Reading a minibinder's interface with a Delftia DUF551 protein

The starting design is a helical minibinder of 75 residues, set against the strands and loops of a DUF551 domain-containing protein from Delftia. All structures and binding effects described here come from computation, and none from measurement.

Target sequence: MPTLPPNSDERDAALRELATALSATAAGHPLDISIGAAATFIVSQVEAVGDPDLFAYAARTLRRVADILQPQWAATADRMPPDETPVLIMLNGKVRIGELRWDHPGHEDSYRSYRYWDDPNDDGQGWEFADITHWAPMLTPPAE

Starting binder: RKPQVLKRLQRRLGIGIFYYRRLYQAFKADPSEETLRELLRGARSEKEKDLIRAIYYKFSGDYENYERILDYYLN

Backbone model:
Amino acid sequence: MPTLPPNSDERDAALRELATALSATAAGHPLDISIGAAATFIVSQVEAVGDPDLFAYAARTLRRVADILQPQWAATADRMPPDETPVLIMLNGKVRIGELRWDHPGHEDSYRSYRYWDDPNDDGQGWEFADITHWAPMLTPPAE
Amino acid sequence: RKPQVLKRLQRRLGIGIFYYRRLYQAFKADPSEETLRELLRGARSEKEKDLIRAIYYKFSGDYENYERILDYYLN
Repeated sequence: MPTLPPNSDERDAALRELATALSATAAGHPLDISIGAAATFIVSQVEAVGDPDLFAYAARTLRRVADILQPQWAATADRMPPDETPVLIMLNGKVRIGELRWDHPGHEDSYRSYRYWDDPNDDGQGWEFADITHWAPMLTPPAE
Repeated sequence: RKPQVLKRLQRRLGIGIFYYRRLYQAFKADPSEETLRELLRGARSEKEKDLIRAIYYKFSGDYENYERILDYYLN
């Protein structure tokens, strides 16, 4: 179960402060040592707490990091992208942009929820869940 | 003007995406008062009627009434 942040601005500021301190500590070490130390730190902190929800959170976070660093095509049969996140999709032999979403029609009338693909750039366009079998994370934008 | 605003309204109102798409395509093809009347006659709730009206106002260029509906539900 995810932990709700008390204030997203305070959480973002604390995250930036800690990341800055870690970067300063890592300065002067070879990058492969710094990466290994970061991985060891994550595992050690999560194991020390022992909370199954924290294990699940850390695993999802690391999987997201891997997708950022080395984007690859994935089959929807193997794993889904994060909800409400623009990704590359394969549609009829062409690469497009899509978002995986839940549809919850008739929320108070016990209507069945189902998944669909949305076109984030066209208010009138979307696809059925089964139409998309492969997706890939978006590339990191070039630095400005 | 922003993309996805009508889809945000559709989701807030709990209206199914495929019904929304049919409404959208109907007004895209013919944003007339007759289309509006026909679709309103078939609506089953006030929320469905307000979504139909919002799509109509967008395609007919009545941005004052369009923004009024959006403000009511999304703010």

Every residue mentioned with a number above 100 belongs to the target, and the rest belong to the binder. From the first helix, Lys7 forms a salt bridge with Asp118 and hydrogen bonds to the backbone of Asp119, Asp122 and Gln125. Gly14, in the following loop, pairs backbone to backbone with Gly106. The second helix lays Ile17 against Asp103, Tyr114 and Tyr116, and Phe18 against Tyr114 and Glu128, while Tyr20, Arg21, Tyr24 and Gln25 follow the stretch from Asp123 to Gly126.

Each candidate makes one mutation in the baseline, the best design so far, and is compared with it. The baseline changes only when a candidate improves on it.

1. Is Pro3→Ala expected to increase the binder's affinity for the target? Prediction: No; little change is expected. Pro3, in the N-terminal loop, only grazes Pro120 and Asp123. Alanine rests against Asn121 instead, while Phe18 loses its contact with Tyr114. The rigid proline ring seems dispensable at this edge of the site, and the starting design remains the baseline.

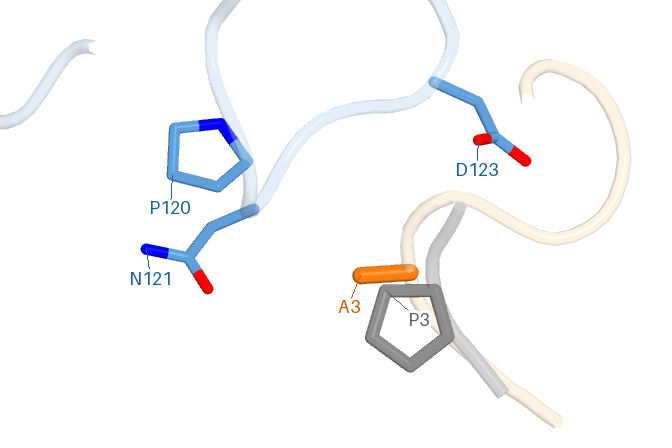
Pro3→Ala near Pro120, Asn121 and Asp123, with the old side chain in gray, the new one in orange and the target's residues in blue. In every panel, a dashed line is a polar contact in that particular model; the discussion ignores those that don't recur across predictions.

2. Is Gly16→Ile a help, a hindrance or neither for binding? Prediction: A serious hindrance. Gly16 lies in the loop just before the second helix, brushing Asp103 and Pro105. With isoleucine there, no reliable bound arrangement emerges. Glycine needs little room and allows backbone angles that a β-branched residue resists, and either property could matter here.

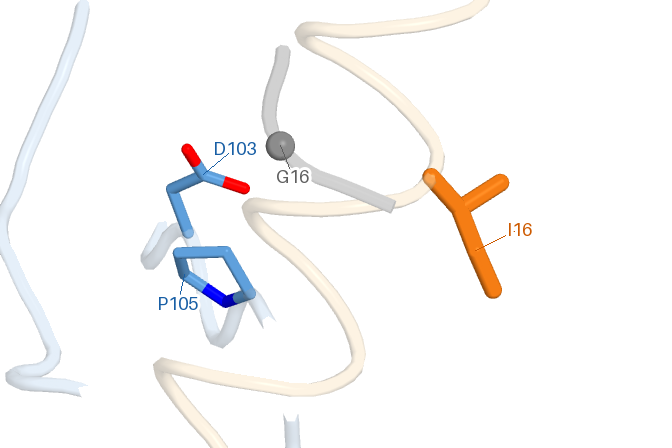
Gly16→Ile beside Asp103 and Pro105, with the candidate laid onto the baseline's pose.

3. If we swap in Ile17→Met, does the binder hold the target any differently? Prediction: Yes, it holds on better. Position 17, early in the second helix, keeps its backbone hydrogen bond to Asp103 and adds one to Tyr114. Its side chain, formerly against Asp103, Tyr114 and Tyr116, now lies against Tyr116 and Gln125, and neighboring Phe18 gains contact with Tyr116 and Trp127. Losing the β-branch may let the helix settle more closely onto this aromatic surface. Met17 enters the baseline.

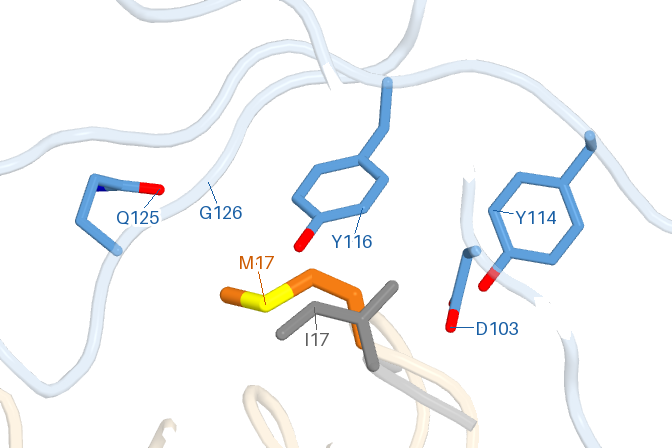
Ile17→Met among Asp103, Tyr114, Tyr116, Gln125 and Gly126.

4. Is Tyr20→Trp expected to raise affinity? Prediction: No; a large decrease is expected. Tyr20, in the second helix, hydrogen bonds to the backbone of Asp123. Tryptophan also makes such a bond and presses against that residue, but the salt bridge from Lys58 to Asp123 disappears. The larger ring may crowd this spot, although the contacts do not fully explain so steep a fall.

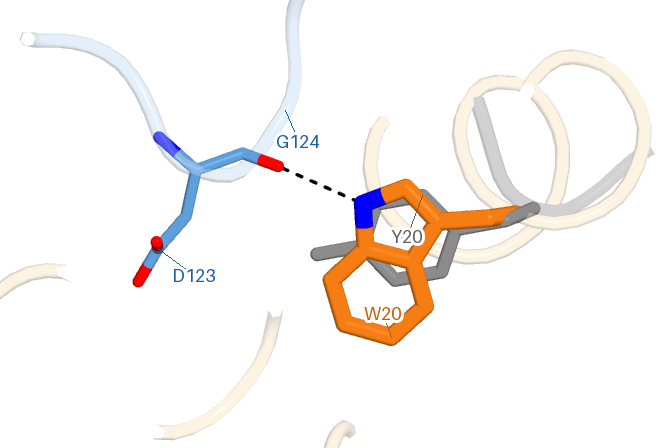
Tyr20→Trp next to Asp123 and Gly124.

5. What is the verdict on Gly16→Glu: help, hindrance or neither? Prediction: A hindrance. Where glycine made only glancing contacts, glutamate leans on Pro105 and Tyr114. The backbone of Lys7 gains a hydrogen bond to Asp123, but Met17 loses touch with Gln125. As with isoleucine, a side chain may disturb the loop's fit, and this one also brings negative charge near Asp103.

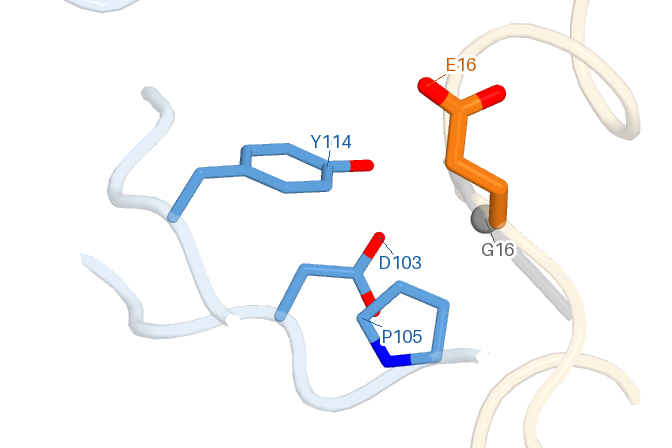
Gly16→Glu beside Asp103, Pro105 and Tyr114.

6. With Phe18→Met, does the binder's hold change? Prediction: Yes, it loses much of its hold. From the second helix, the phenylalanine ring nestles against Tyr114, Tyr116, Trp127 and Glu128. Methionine merely skims Asp103 and Tyr114. It is hydrophobic too, but a flexible chain apparently cannot replace a flat ring among these aromatic residues.

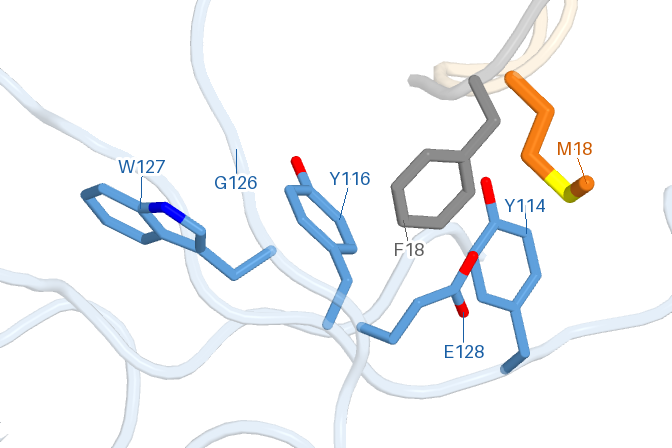
Phe18→Met facing Tyr114, Tyr116, Trp127 and Glu128.

7. Should Arg11→Lys be expected to increase affinity? Prediction: No; a large decrease is expected. Arg11, in the first helix, sits close to the similarly charged Arg101, which looks unfavorable. Yet lysine, with the same charge, leaves the binder without a dependable docking position. The contacts do not explain this, though arginine's longer reach or flat guanidinium group may be involved.

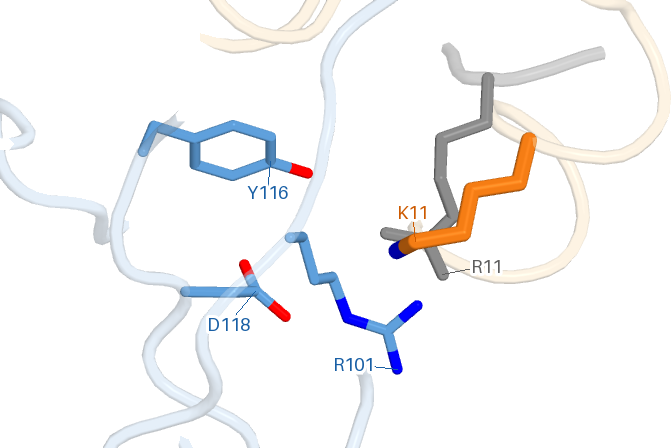
Arg11→Lys near Arg101, Tyr116 and Asp118.

8. Does Phe18→Trp help binding, hinder it or do neither? Prediction: It hinders it greatly. Tryptophan gives up phenylalanine's close packing and only brushes Asp103 and Tyr114. Arg11 now meets Arg101 and Arg44 meets His107, but the hydrogen bonds from Gly14 to Gly106 and from Gln25 to Gly124 are lost, as is Met17's contact with Gln125. The double ring is probably too large for the space, so being aromatic is not enough.

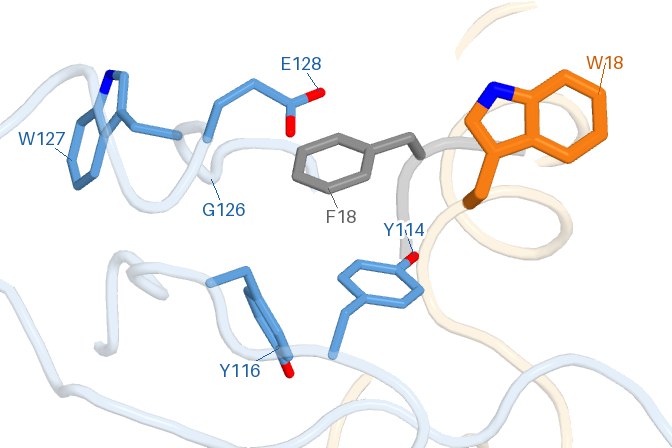
Phe18→Trp facing Tyr114, Tyr116, Trp127 and Glu128.

9. If we swap in Arg21→Phe, is the target held any differently? Prediction: Yes, the binder loses some hold. In the baseline, this second-helix arginine hydrogen bonds to the backbone of Gly126. Phenylalanine lies along Gly124, Gln125 and Gly126 but cannot donate that bond. Gln10 gains a hydrogen bond to Asp103, while Met17 parts from Gln125. This stretch of exposed backbone appears better served by a polar partner than by a nonpolar cover.

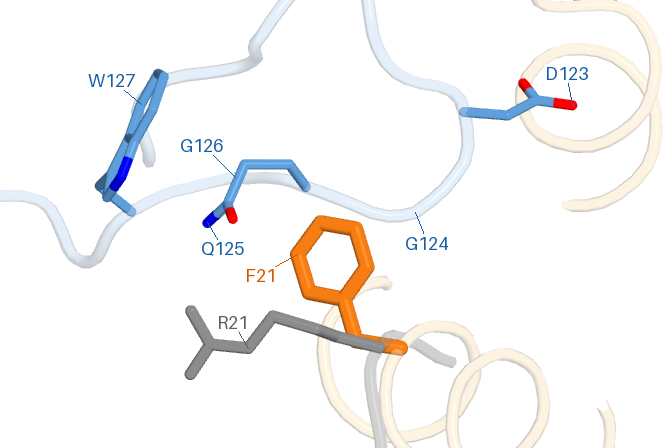
Arg21→Phe alongside Gly124, Gln125 and Gly126.

10. Is Gln10→Arg expected to strengthen binding? Prediction: Yes, an increase in affinity is expected. From the first helix, glutamine hardly reaches Asp103. Arginine forms a salt bridge with it and a hydrogen bond to Tyr116, and the backbone of Lys7 picks up a hydrogen bond to Asp123. A long, positive side chain seems well matched to a carboxylate with a tyrosine hydroxyl nearby. Arg10 joins Met17 in the baseline.

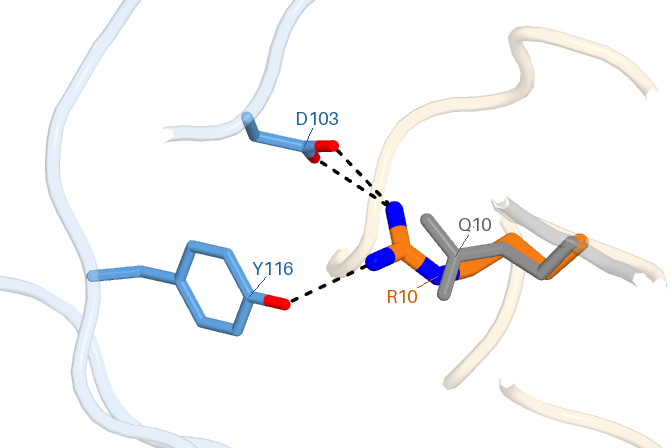
Gln10→Arg with Asp103 and Tyr116.

11. How does Gln25→Arg rate: a help, a hindrance or neither? Prediction: Neither, really. Gln25, farther along the second helix, hydrogen bonds to the backbone of Gly124, whereas arginine makes only faint contact with Gln125. That bond appears to contribute little, or its loss is offset in some unseen way. The baseline keeps glutamine.

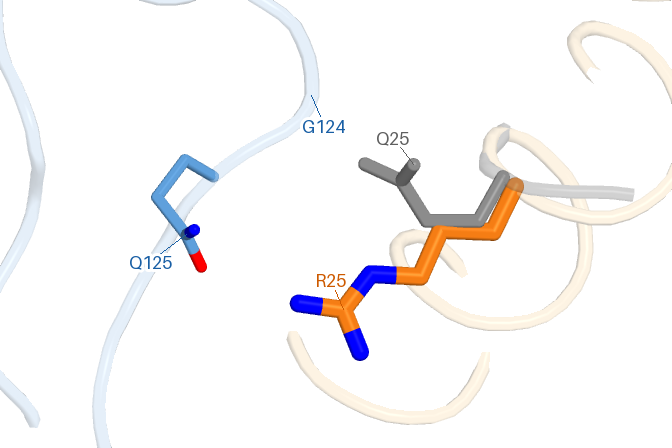
Gln25→Arg near Gly124 and Gln125.

12. Does Lys47→Tyr alter the binder's grip? Prediction: Not really; it is about the same as before. Lys47, in the fourth helix, has no lasting contact with the target. Tyrosine reaches His107, but this peripheral contact seems too exposed to add much, and the mutation is not carried forward.

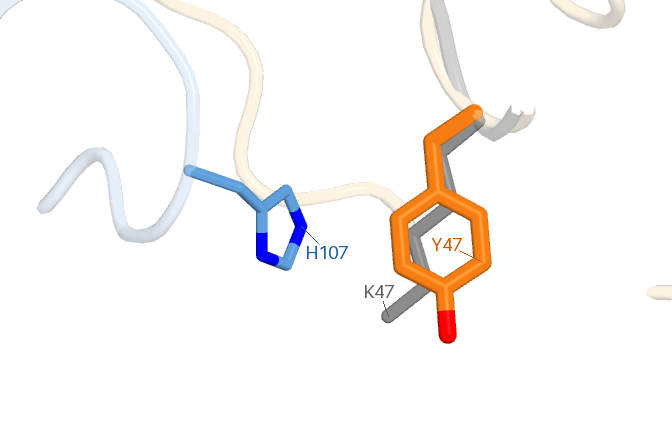
Lys47→Tyr near His107.

13. Is a gain in affinity expected from Arg1→Asp? Prediction: No; essentially no change is expected. Neither residue engages the target consistently from the tip of the N-terminal loop. Even a charge reversal makes little difference, presumably because this position mostly faces solvent. Arg1 stays.

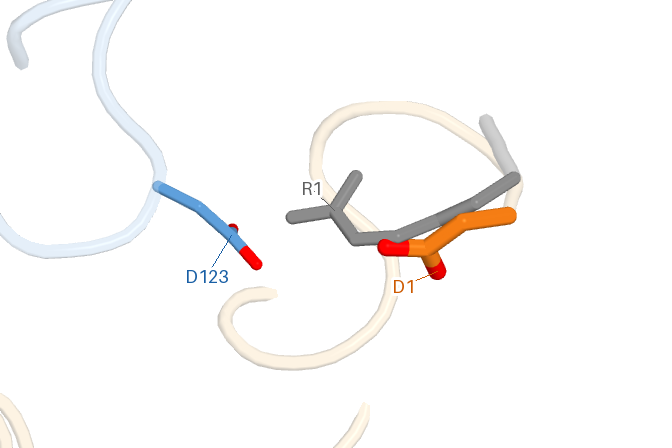
Arg1→Asp with the target's Asp123.

14. Would Phe18→Lys be a help, a hindrance or neither? Prediction: A major hindrance. Of the ring's partners, lysine retains only Tyr114, and it makes no salt bridge with Glu128. The binder shifts on the target: Gln4 gains a hydrogen bond to Asp118, while those from Arg10 to Tyr116, Gly14 to Gly106 and Met17 to Tyr114 are lost. The phenyl ring probably helps hold the surrounding interface in register.

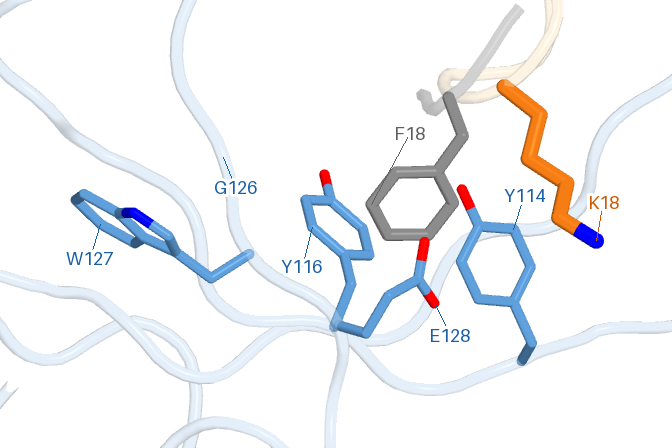
Phe18→Lys facing Tyr114, Tyr116, Trp127 and Glu128.

15. If we swap in Arg10→Asp, does the binder hold on any differently? Prediction: Yes, its hold is far weaker. The arginine that bonded to Asp103 and Tyr116 is gone, and no convincing complex is found. Short, negative aspartate would likely be repelled by Asp103. The order at this position, arginine over glutamine over aspartate, fits a preference for positive charge.

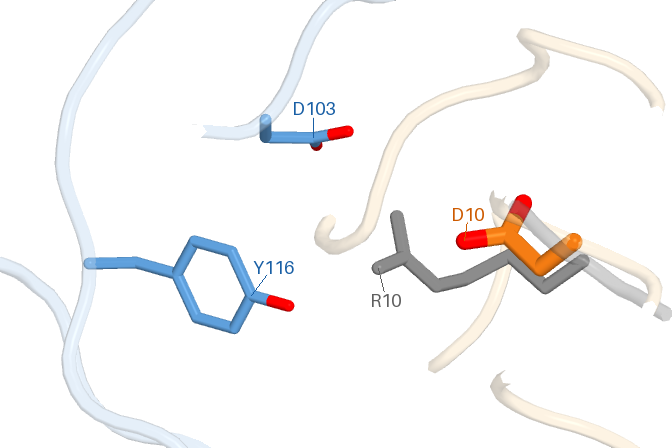
Arg10→Asp with Asp103 and Tyr116.

16. Is Asp30→Asn expected to improve affinity? Prediction: No; it should stay about level. Position 30 lies in a loop after the second helix, and neither residue makes a persistent contact with the target. Removing a charge so far from the site has no evident effect, and the baseline stands.

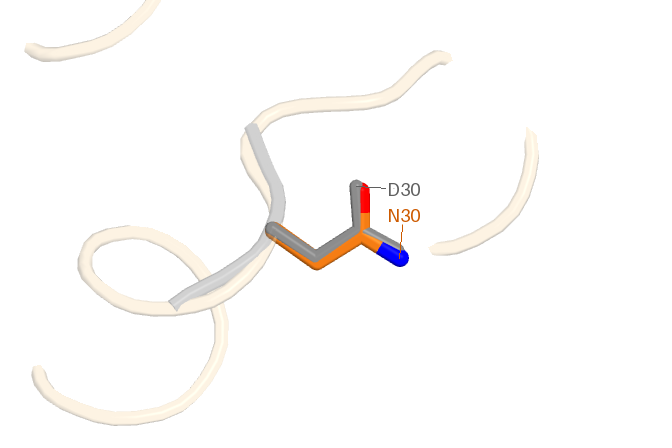
Asp30→Asn, with no target residue close enough to be drawn.

17. And the verdict on Gly16→Leu: help, hindrance or neither? Prediction: A severe hindrance. Glycine sits lightly against Asp103, Pro105 and Tyr114, and with leucine the binder finds no trustworthy placement. Leucine is neither β-branched nor charged, so those features cannot explain all the losses here. Lack of room, or a need for glycine's backbone freedom, fits isoleucine, glutamate and leucine alike.

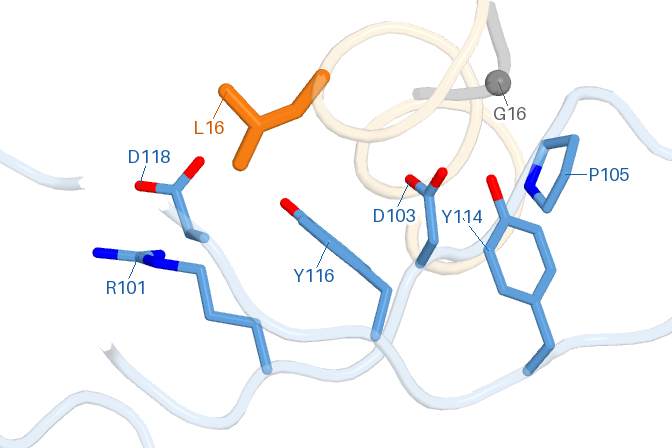
Gly16→Leu near Asp103, Pro105 and Tyr114, with the candidate laid onto the baseline's pose.

18. With Phe18→Leu in place, is the grip any different? Prediction: Yes, it is much looser. Leucine stays against Glu128 but loses Tyr114, Tyr116 and Trp127. Together with methionine, tryptophan and lysine, it suggests that this site selects for the particular size and flatness of a phenyl ring.

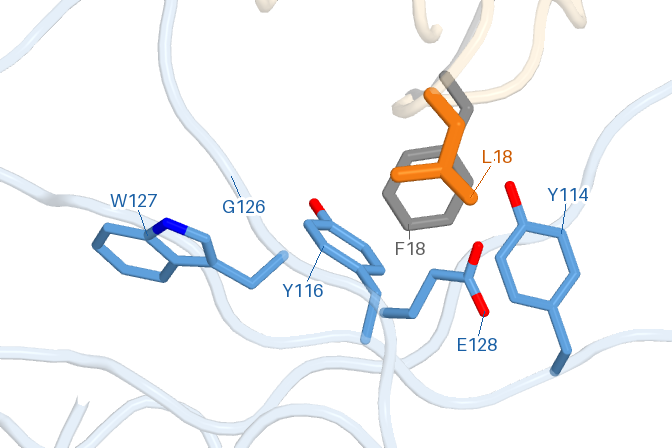
Phe18→Leu facing Tyr114, Tyr116, Trp127 and Glu128.

19. Is Met17→Phe expected to increase affinity? Prediction: No; little or no change is expected. Phenylalanine preserves the backbone hydrogen bonds to Asp103 and Tyr114 and the packing against Tyr116 and Gln125. It also reaches Gly126, while Lys7 loses its backbone bond to Asp123. Like methionine, it lacks isoleucine's β-branch, which may be why it fits about as well. Met17 stays.

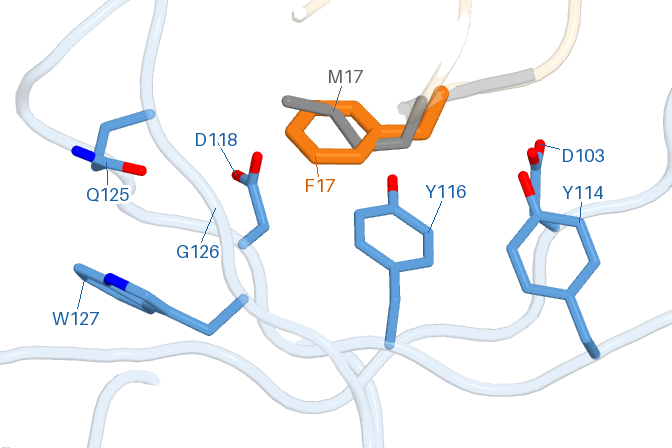
Met17→Phe among Asp103, Tyr114, Tyr116, Gln125 and Gly126.

The best design overall is candidate 10, carrying Ile17→Met and Gln10→Arg. It is predicted to bind far better than the starting design, and its interface is modelled with confidence.

Final binder: RKPQVLKRLRRRLGIGMFYYRRLYQAFKADPSEETLRELLRGARSEKEKDLIRAIYYKFSGDYENYERILDYYLN

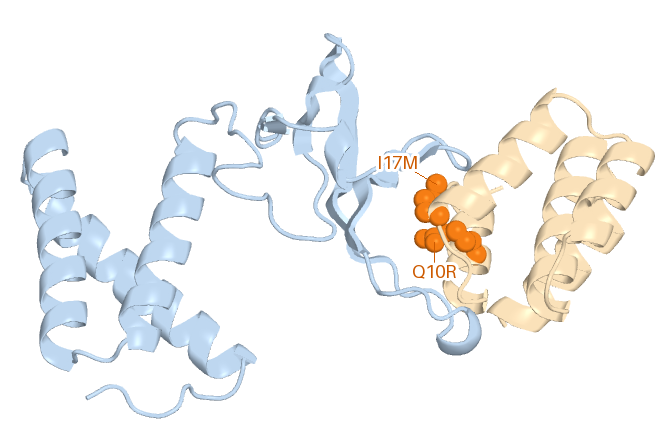
The whole final complex, with the target in pale blue, the binder in pale orange and the side chains that differ from the start as orange spheres.

For this target, the predictions favor a binder built around Phe18, set against Tyr114, Tyr116, Trp127 and Glu128. Beside it they favor methionine or phenylalanine at 17, with the backbone bonded to Asp103 and Tyr114, and glycine at 16. On the first helix they favor arginine at 10, paired with Asp103 and Tyr116, and arginine over lysine at 11, for reasons that remain unclear. Along the target backbone at Asp123 and Gly126, they favor the hydrogen-bond donors Tyr20 and Arg21. Lys7, with its salt bridge to Asp118, and Gly14, bonded to Gly106, also carry the modelled interface, though neither is mutated here.

The predictions argue against sizeable side chains at 16, aliphatic, charged or oversized replacements at 18, negative charge at 10, a bulkier ring at 20 and a nonpolar ring at 21. The mutations tried at 1, 3, 25, 30 and 47 make little computed difference.